# Minibinder design against a MarR family protein

The target is a MarR family protein from Methanobacteriaceae.

Target sequence: MIKIKLIRKISGKKLIQEFEEKYGSIDNLKKIFKEGKGDMKMELDLEDWEYFQKHPEEEMEQRVLLYDDPSFSMTDLKILDFIKNEKPESISELAKLMNKDVGNIAKKINNLKEKGFIELEEKKLNNTKTPKFNYDKIEIEI

Starting binder sequence: GLELKKDIVELIYNGVALQGKSEKSKKLYIKLVKEIGEKHKDDPEFSKIISKYLKLLKDPKLSFDKSVDELNDALLEFFGNTSELFKLYLEYIN

Modelled complex:
Amino acid sequence: MIKIKLIRKISGKKLIQEFEEKYGSIDNLKKIFKEGKGDMKMELDLEDWEYFQKHPEEEMEQRVLLYDDPSFSMTDLKILDFIKNEKPESISELAKLMNKDVGNIAKKINNLKEKGFIELEEKKLNNTKTPKFNYDKIEIEI
Amino acid sequence: GLELKKDIVELIYNGVALQGKSEKSKKLYIKLVKEIGEKHKDDPEFSKIISKYLKLLKDPKLSFDKSVDELNDALLEFFGNTSELFKLYLEYIN
Repeated sequence: MIKIKLIRKISGKKLIQEFEEKYGSIDNLKKIFKEGKGDMKMELDLEDWEYFQKHPEEEMEQRVLLYDDPSFSMTDLKILDFIKNEKPESISELAKLMNKDVGNIAKKINNLKEKGFIELEEKKLNNTKTPKFNYDKIEIEI
Repeated sequence: GLELKKDIVELIYNGVALQGKSEKSKKLYIKLVKEIGEKHKDDPEFSKIISKYLKLLKDPKLSFDKSVDELNDALLEFFGNTSELFKLYLEYIN
């Protein structure tokens, strides 16, 4: 089975900001455990939070496992590269940058979103959907 | 059922997330494997997988990280349905 991992480096400072958005405060997270309601995901978050309070400038590597889908292709990688490096504001702009049909690119973008590779950020004013690739590396293990 | 599928996703996610972490985190993962195995002990194929890998995870002569990787491979193979796996996985991490 082919395993695909999405990998990013994140600073302790930014990781704590993400934890604050998720839990409010470290005391709120600790309270969940005192009430017997914590799970393993929360325990790993608490371990990281306590470490990075003391080391906010250090980075950690985050890994998210995806598994192989036989439809994943070199074209998909080119799409992710354009999103990351050219930062198109819309699917139409991405298609123009790639000199490809908008409908075909839109289908590939929706497939990549469903597979967990990208997010679509909607801008409130004009309903434009901006594709985002939030990772630094894709690791493939055979 | 759906509960078993969600519990498999939890095992796979935390198996990857704990790599390189403390001995406390490894003990928590072993406890989670145990608890999920007991919850679904009426599934003989799943129970067989859990029993096998629980022994490997507890063996101090073996690499814990390699044993987790092997458990994840077995769970992925047992789950089978790739589209449903990714849907539940994304729900879990979001």

Structures and outcomes alike are computed here, not measured in an assay.

## The surfaces around target Met40 and Tyr67

In the starting binder, the initial working design, Asn14 rests on target Met40, Phe86 on target Leu66 and Tyr67, and Leu90 on target Lys115. Would one expect a design with Asn14Glu, Phe86Met and Leu90Ala to bind less well?

Prediction: Yes, weaker binding is expected. The binder cannot be placed reliably, so its new contacts are unknown. Lost nonpolar surface or the added charge could be responsible.

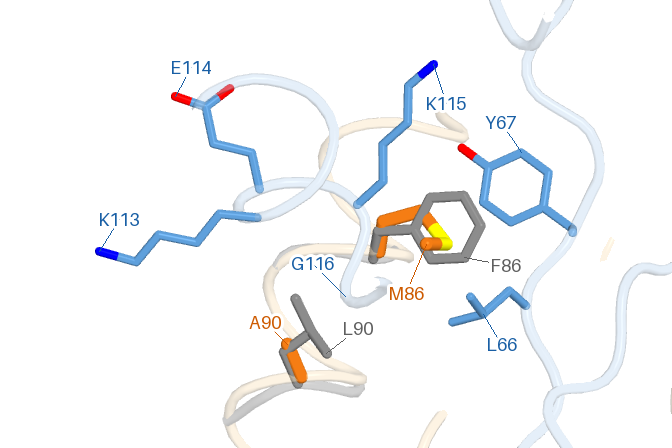
Phe86Met and Leu90Ala, overlaid on the earlier pose near target Leu66, Tyr67 and Lys115, with old side chains gray, new ones orange and target residues blue. These views use one predicted model apiece and draw its polar contacts as dashes; the description keeps to bonds found in a majority of the models.

Binder Leu32 touches target Met40, Leu76 target Met1, and Thr82 target Tyr67. Is a design with Leu32Gln, Leu76Tyr and Thr82Ile predicted to be a poorer binder?

Prediction: No, a roughly equivalent one, and the edits are not kept. Gln32 still touches target Met40, Tyr76 spans target Met1, Leu65 and Tyr67, and Ile82 shifts to target Met1. Binder Leu18 loses target Met40, so gains and losses may cancel.

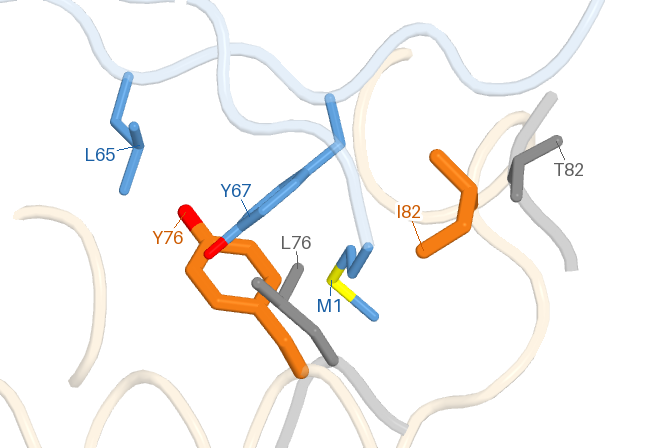
Leu76Tyr and Thr82Ile with target Met1, Leu65 and Tyr67.

Binder Tyr13 lies against target Lys41, Leu18 against target Met40 and Leu44, and Tyr29 against target Met40. With Tyr13Pro, Leu18Val and Tyr29Met, does predicted binding match, exceed or fall short of the working design's?

Prediction: It falls short. No dependable arrangement of the complex emerges. Proline may disrupt the binder's first helix, though its effect is not isolated.

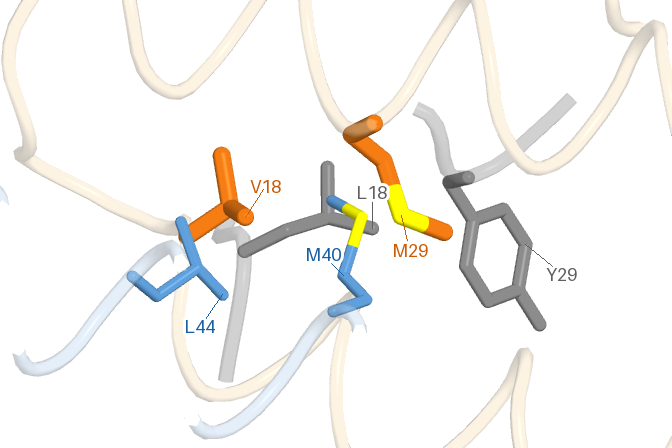
Leu18Val and Tyr29Met beside target Met40 and Leu44.

Lys21, in a binder loop, touches target Leu44 and forms a salt bridge with target Asp48; binder Leu85 touches target Tyr67. Do Lys21Glu and Leu85Phe weaken or strengthen predicted binding?

Prediction: They weaken it, and the binder's placement is uncertain. Glutamate would plausibly repel target Asp48, although the bulkier Phe85 may also interfere.

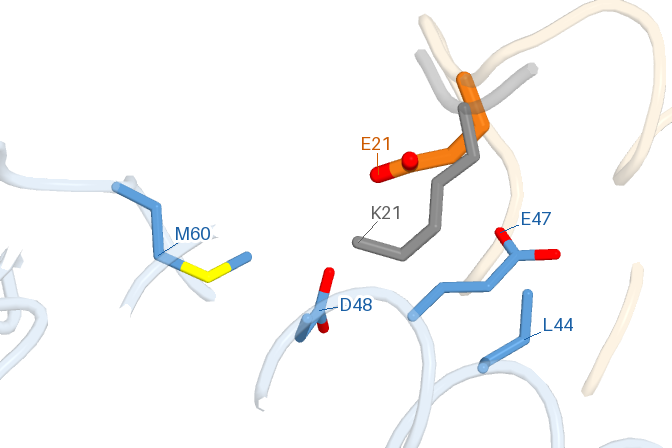
Lys21Glu near target Leu44, Glu47 and Asp48.

Ile93, in the binder's last helix, only grazes target Lys41 and Val64. Would one expect the Ile93Arg design to bind less well?

Prediction: No, comparable binding is expected, and isoleucine stays. Arg93 contacts target Val64 and Gly116, hydrogen-bonds to the latter's backbone, and bonds through its own backbone to target Lys41. The extra contacts bring no clear benefit.

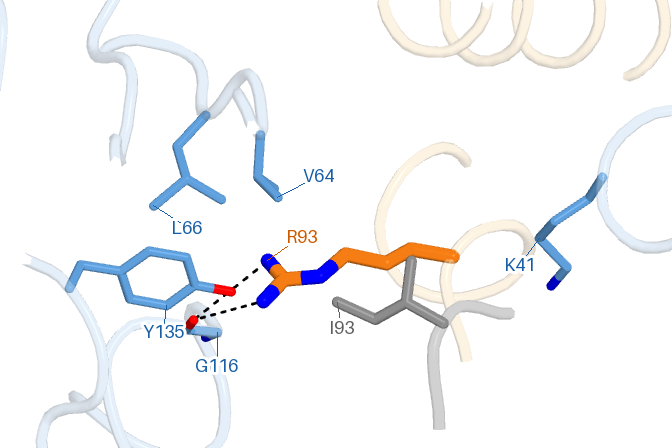
Ile93Arg with target Lys41, Val64 and Gly116.

Binder Lys21 meets target Leu44 and Asp48, while Thr82 meets target Tyr67. Is a design with Lys21Tyr and Thr82Ile predicted to be a poorer binder?

Prediction: Yes, a poorer one, with no trustworthy pose. Thr82Ile is tolerated in an earlier combination, so suspicion falls on removing the lysine and its salt bridge, as with Lys21Glu.

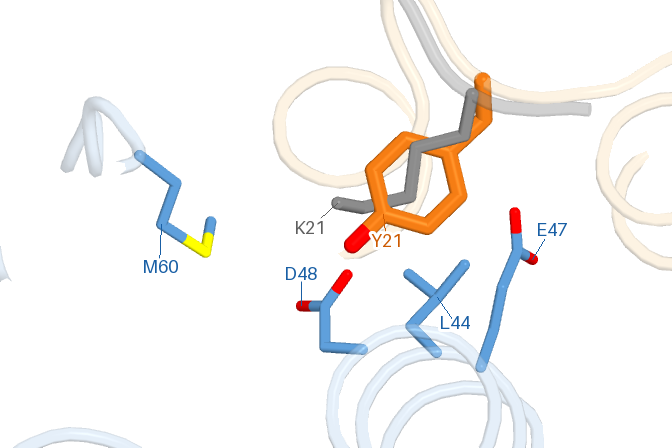
Lys21Tyr, overlaid on the earlier pose, near target Leu44, Glu47 and Asp48.

## The binder's first helix, adjoining loop and last helix

In the binder's first helix, Asn14 touches target Met40, and Leu18 touches target Met40 and Leu44. With Asn14Gln and Leu18Ile, does predicted binding hold, rise or fall?

Prediction: It falls. Gln14 keeps target Met40, Ile18 keeps only target Leu44, and binder Lys24 gains contact with target Glu47. The longer amide may fit less well, but the contacts do not settle the cause.

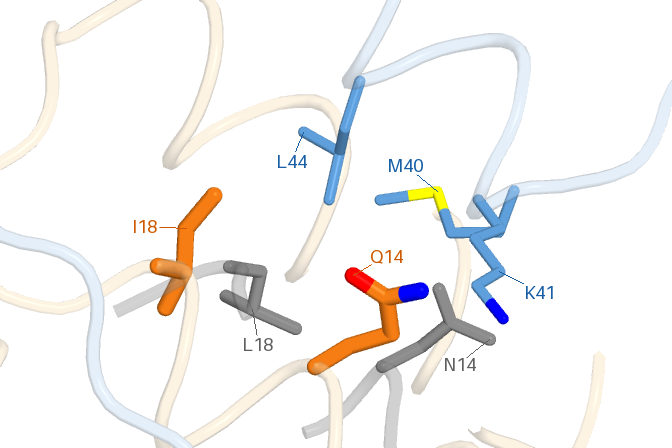
Asn14Gln and Leu18Ile beside target Met40, Lys41 and Leu44.

Binder Leu18 sits on target Met40 and Leu44, and Phe86 covers target strand residues Leu66 and Tyr67. Do Leu18Ile and Phe86Asn weaken or strengthen predicted binding?

Prediction: They strengthen it, and both enter the working design. Asn86 touches target Tyr67 and hydrogen-bonds to its backbone. Ile18 only skims its partners, and binder Tyr89 loses a hydrogen bond to the backbone of target Leu65. An amide may suit the exposed strand backbone better than a ring, though neither edit is tested alone.

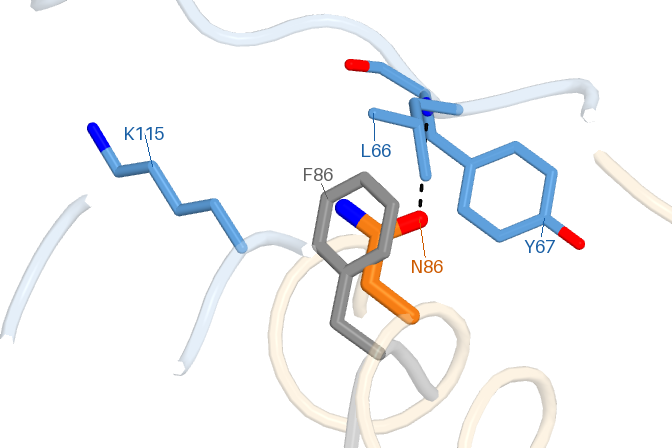
Phe86Asn with target Leu66, Tyr67 and Lys115.

Binder Ile12 hardly reaches target Tyr67, while Leu76 now touches target Met1 and Tyr67. Would one expect weaker binding with Ile12Met and Leu76Lys?

Prediction: Yes, weaker binding is expected. Both new residues contact target Tyr67, but Lys76 lacks the contact with target Met1. Despite gains elsewhere, binder Lys21 loses target Leu44 and Ser22 its hydrogen bonds to target Glu47. A charge in nonpolar surroundings may unsettle the fit.

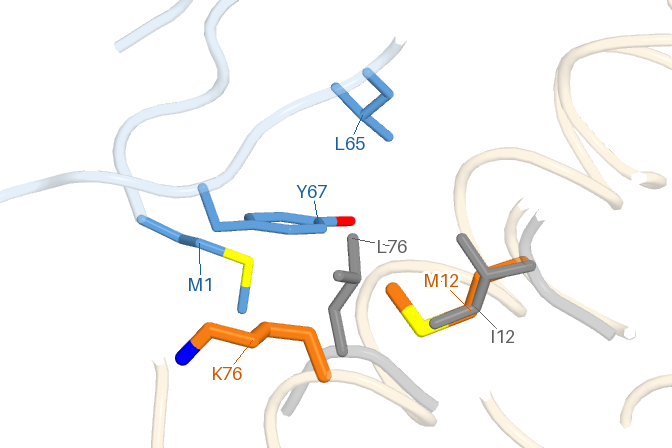
Leu76Lys and Ile12Met near target Met1, Leu65 and Tyr67.

Binder loop residue Ser22 hydrogen-bonds to target Glu47 through both backbone and side chain; the terminal Asn94 brushes target Lys41. Is a design with Ser22Lys and Asn94Glu predicted to be a poorer binder?

Prediction: Yes, a poorer one. Lys22 finds no lasting partner, and Glu94 remains marginal. Binder Asn14, Lys21 and Lys24 also lose interactions. Serine's compact hydrogen-bonding geometry probably suits target Glu47 better than a flexible positive charge.

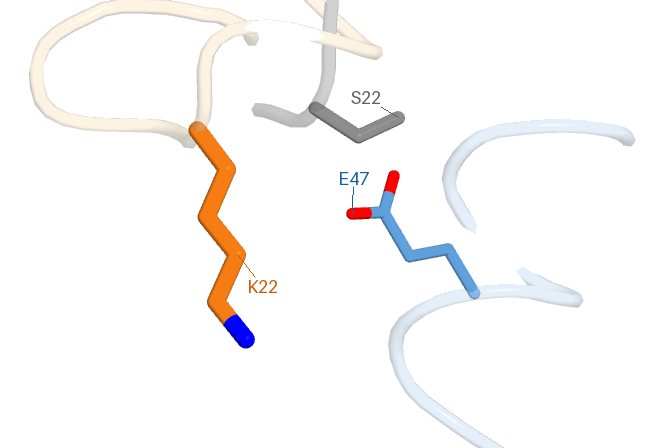
Ser22Lys beside target Glu47.

Binder Val16 touches target Arg63 and Leu65. Thr82 and Asn86 both touch target Tyr67, and bond to the target backbone at Asp68 and Tyr67 respectively. With Val16Trp, Thr82Asn and Asn86Trp, does predicted binding match, exceed or fall short of the working design's?

Prediction: It falls short. Trp16 adds target Lys5, Asn82 moves to target Met1, and Trp86 stretches along target Leu66 through Asp69, bonding to the Asp68 backbone. Broader contact apparently fails to replace the fit of the smaller residues, though no single edit can be blamed.

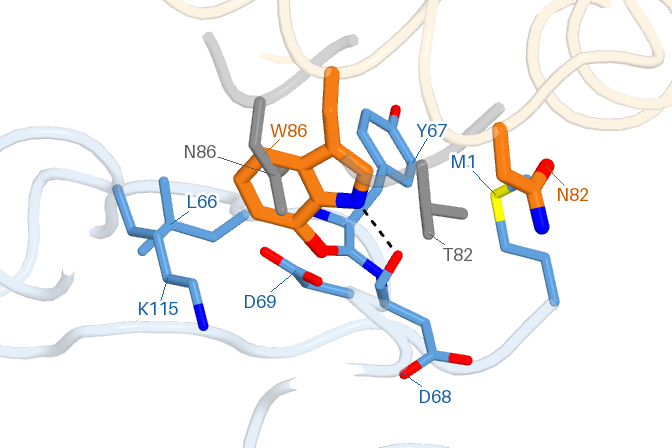
Asn86Trp and Thr82Asn with target Met1, Leu66, Tyr67, Asp68 and Asp69.

## Around the target's charged residues

Binder Ile93 now hydrogen-bonds through its backbone to target Lys41. Does Ile93Arg weaken or strengthen predicted binding here?

Prediction: Neither; it is about steady, and the edit is left out. Arg93 touches target Val64 instead, perhaps an even trade.

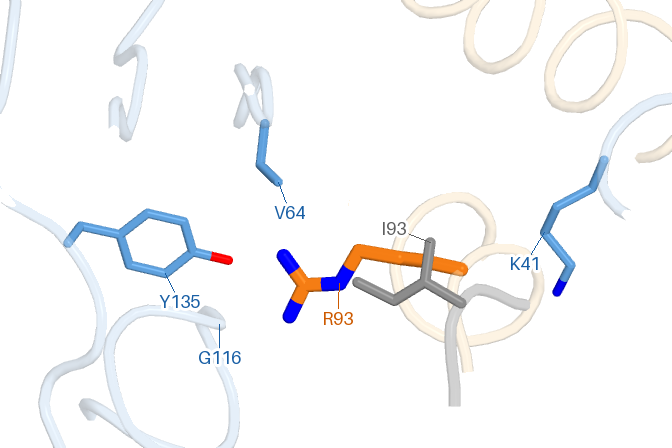
Ile93Arg near target Lys41, Val64, Gly116 and Tyr135.

Asp73, in the binder's fourth helix, forms a salt bridge with target Lys3. Would one expect the Asp73Glu design to bind less well?

Prediction: No, similar binding is expected, and aspartate stays. Glu73 preserves the bridge while approaching the like charge of target Glu141. Keeping the acid seems to matter more than its length.

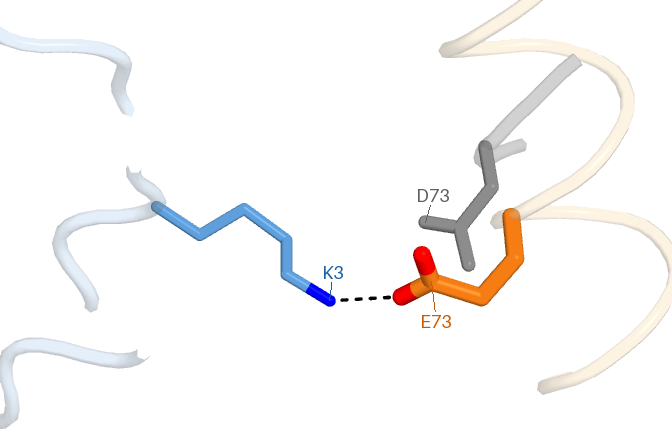
Asp73Glu beside target Lys3.

Ala17, in the binder's first helix, scarcely meets target Leu44. Is the Ala17Arg design predicted to be a poorer binder?

Prediction: No, a better one, and it becomes the working design. Arg17 lies along target Leu44 and forms salt bridges with target Asp45 and Asp48. This lone edit probably succeeds because arginine offers both a nonpolar stem for the leucine and a positive tip for the neighbouring acids.

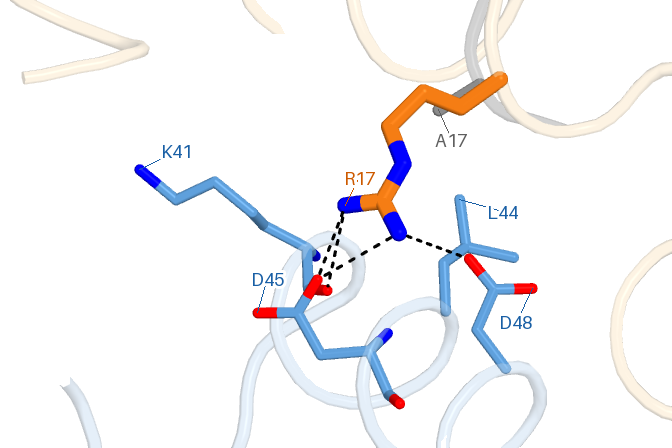
Ala17Arg with target Leu44, Asp45 and Asp48.

## The binder's second, fourth and last helices

Binder Tyr13 rests on target Lys41, Ser22 bonds to target Glu47, and Leu76 touches target Met1, Lys3 and Tyr67. With Tyr13Asp, Ser22His and Leu76Trp, does predicted binding hold, rise or fall?

Prediction: It falls. Asp13 and His22 hardly reach their partners, while Trp76 keeps target Met1 and Tyr67. Nearby contacts shift both ways. Losing the tyrosine's packing and the serine's hydrogen bonds is a likely cost.

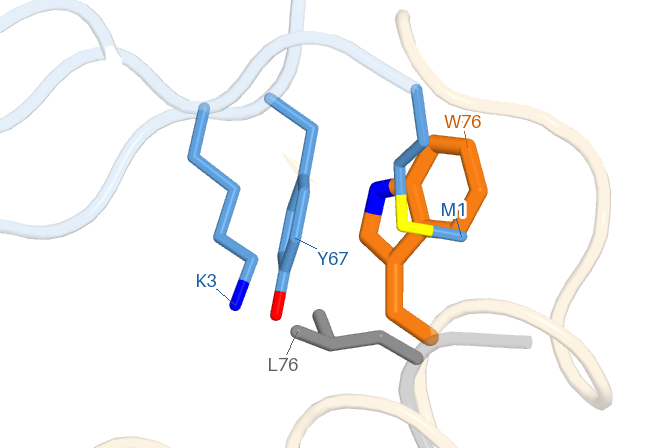
Leu76Trp near target Met1, Lys3 and Tyr67.

Binder Leu32 touches target Met40, Asp73 pairs with target Lys3, and Leu76 meets target Met1, Lys3 and Tyr67. Do Leu32Val, Asp73Asn and Leu76Lys weaken or strengthen predicted binding?

Prediction: They weaken it. Val32 only grazes target Met40, Asn73 forms no salt bridge, and Lys76 retains just target Tyr67. Binder Tyr29 and Thr82 lose contacts too. Thinner packing and less favorable charge near target Lys3 may both contribute.

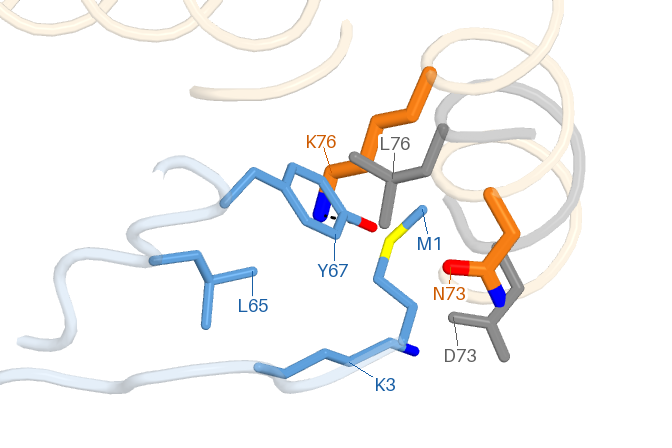
Leu76Lys and Asp73Asn with target Met1, Lys3 and Tyr67.

In the current working design, Ile93 lies against target Val64. Would one expect weaker binding with Ile93Arg?

Prediction: No, comparable binding is expected, and isoleucine remains. Arg93 makes the same contact, suggesting that its stem can stand in for isoleucine while its charge adds little.

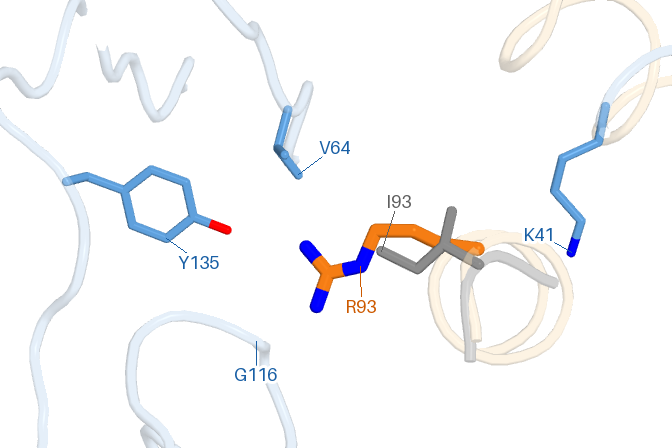
Ile93Arg beside target Lys41, Val64 and Gly116.

Binder Ile18 skims target Met40 and Leu44, Leu28 touches target Met40 and Glu43, and Leu76 touches target Met1, Lys3 and Tyr67. Is a design with Ile18Val, Leu28Ser and Leu76Ala predicted to be a poorer binder?

Prediction: No, a better one, and all three edits are carried forward. Val18 contacts target Met40, Ser28 hydrogen-bonds to target Glu43, and Ala76 touches target Tyr67. That tyrosine gains hydrogen bonds with binder Asn72 and Asp73 while losing its packing with binder Asn86. Smaller side chains may let the surfaces settle closer, but the credit belongs to the group.

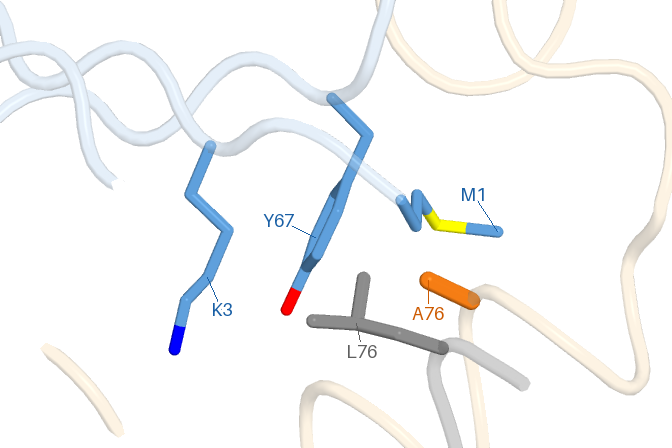
Leu76Ala with target Met1, Lys3 and Tyr67.

Binder Asp73 pairs with target Lys3 and bonds to target Tyr67. Binder Tyr89 covers target Val64 and Leu65 and bonds to the latter's backbone. With Asp73Val and Tyr89Trp, does predicted binding match, exceed or fall short of the working design's?

Prediction: It falls short. Val73 scarcely reaches target Lys3, Trp89 keeps the packing without the hydrogen bond, and binder Asn72 loses its bond to target Tyr67. The missing polar interactions are the likely cause.

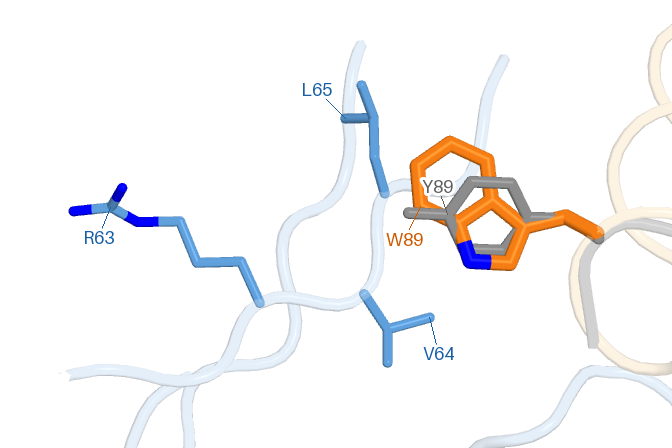
Tyr89Trp near target Arg63, Val64 and Leu65.

## The whole interface

The best design carries Ala17Arg, Leu18Val, Leu28Ser, Leu76Ala and Phe86Asn. It is predicted to bind far better than the start, with a confidently modelled interface.

Final sequence: GLELKKDIVELIYNGVRVQGKSEKSKKSYIKLVKEIGEKHKDDPEFSKIISKYLKLLKDPKLSFDKSVDELNDALAEFFGNTSELNKLYLEYIN

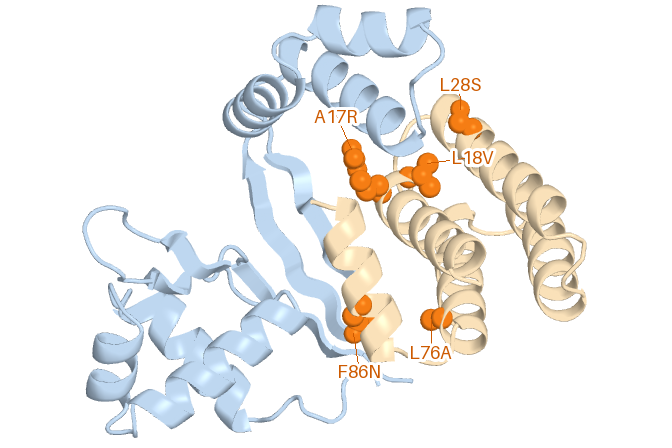
The final complex, with the target pale blue, the binder pale orange and side chains that differ from the start as orange spheres.

Along the target helix from Met40 to Asp48, the predictions favor positive side chains at binder positions 17 and 21, facing the aspartates, and serines at 22, 25 and 28, facing the glutamates. Binder Asn14, Val18, Tyr29 and Leu32 surround target Met40, while binder Tyr13 and Tyr92 flank target Lys41. Only Arg17 has a benefit shown by a single edit.

Across the target's strands, the predictions favor an acid at binder position 73 for target Lys3 and a small nonpolar residue at 76 beside target Tyr67. They also favor side chains that hydrogen-bond to the target backbone, as binder Thr82, Asn86 and Tyr89 do, with nonpolar support from binder Val16, Leu85 and Leu90. Binder position 93 accepts isoleucine or arginine.

The predictions disfavor designs that replace binder Tyr13, Asn14, Lys21 or Ser22, remove the charge at 73, put lysine at 76, or trade hydrogen-bonding residues for tryptophan, although each of these warnings rests on combined edits.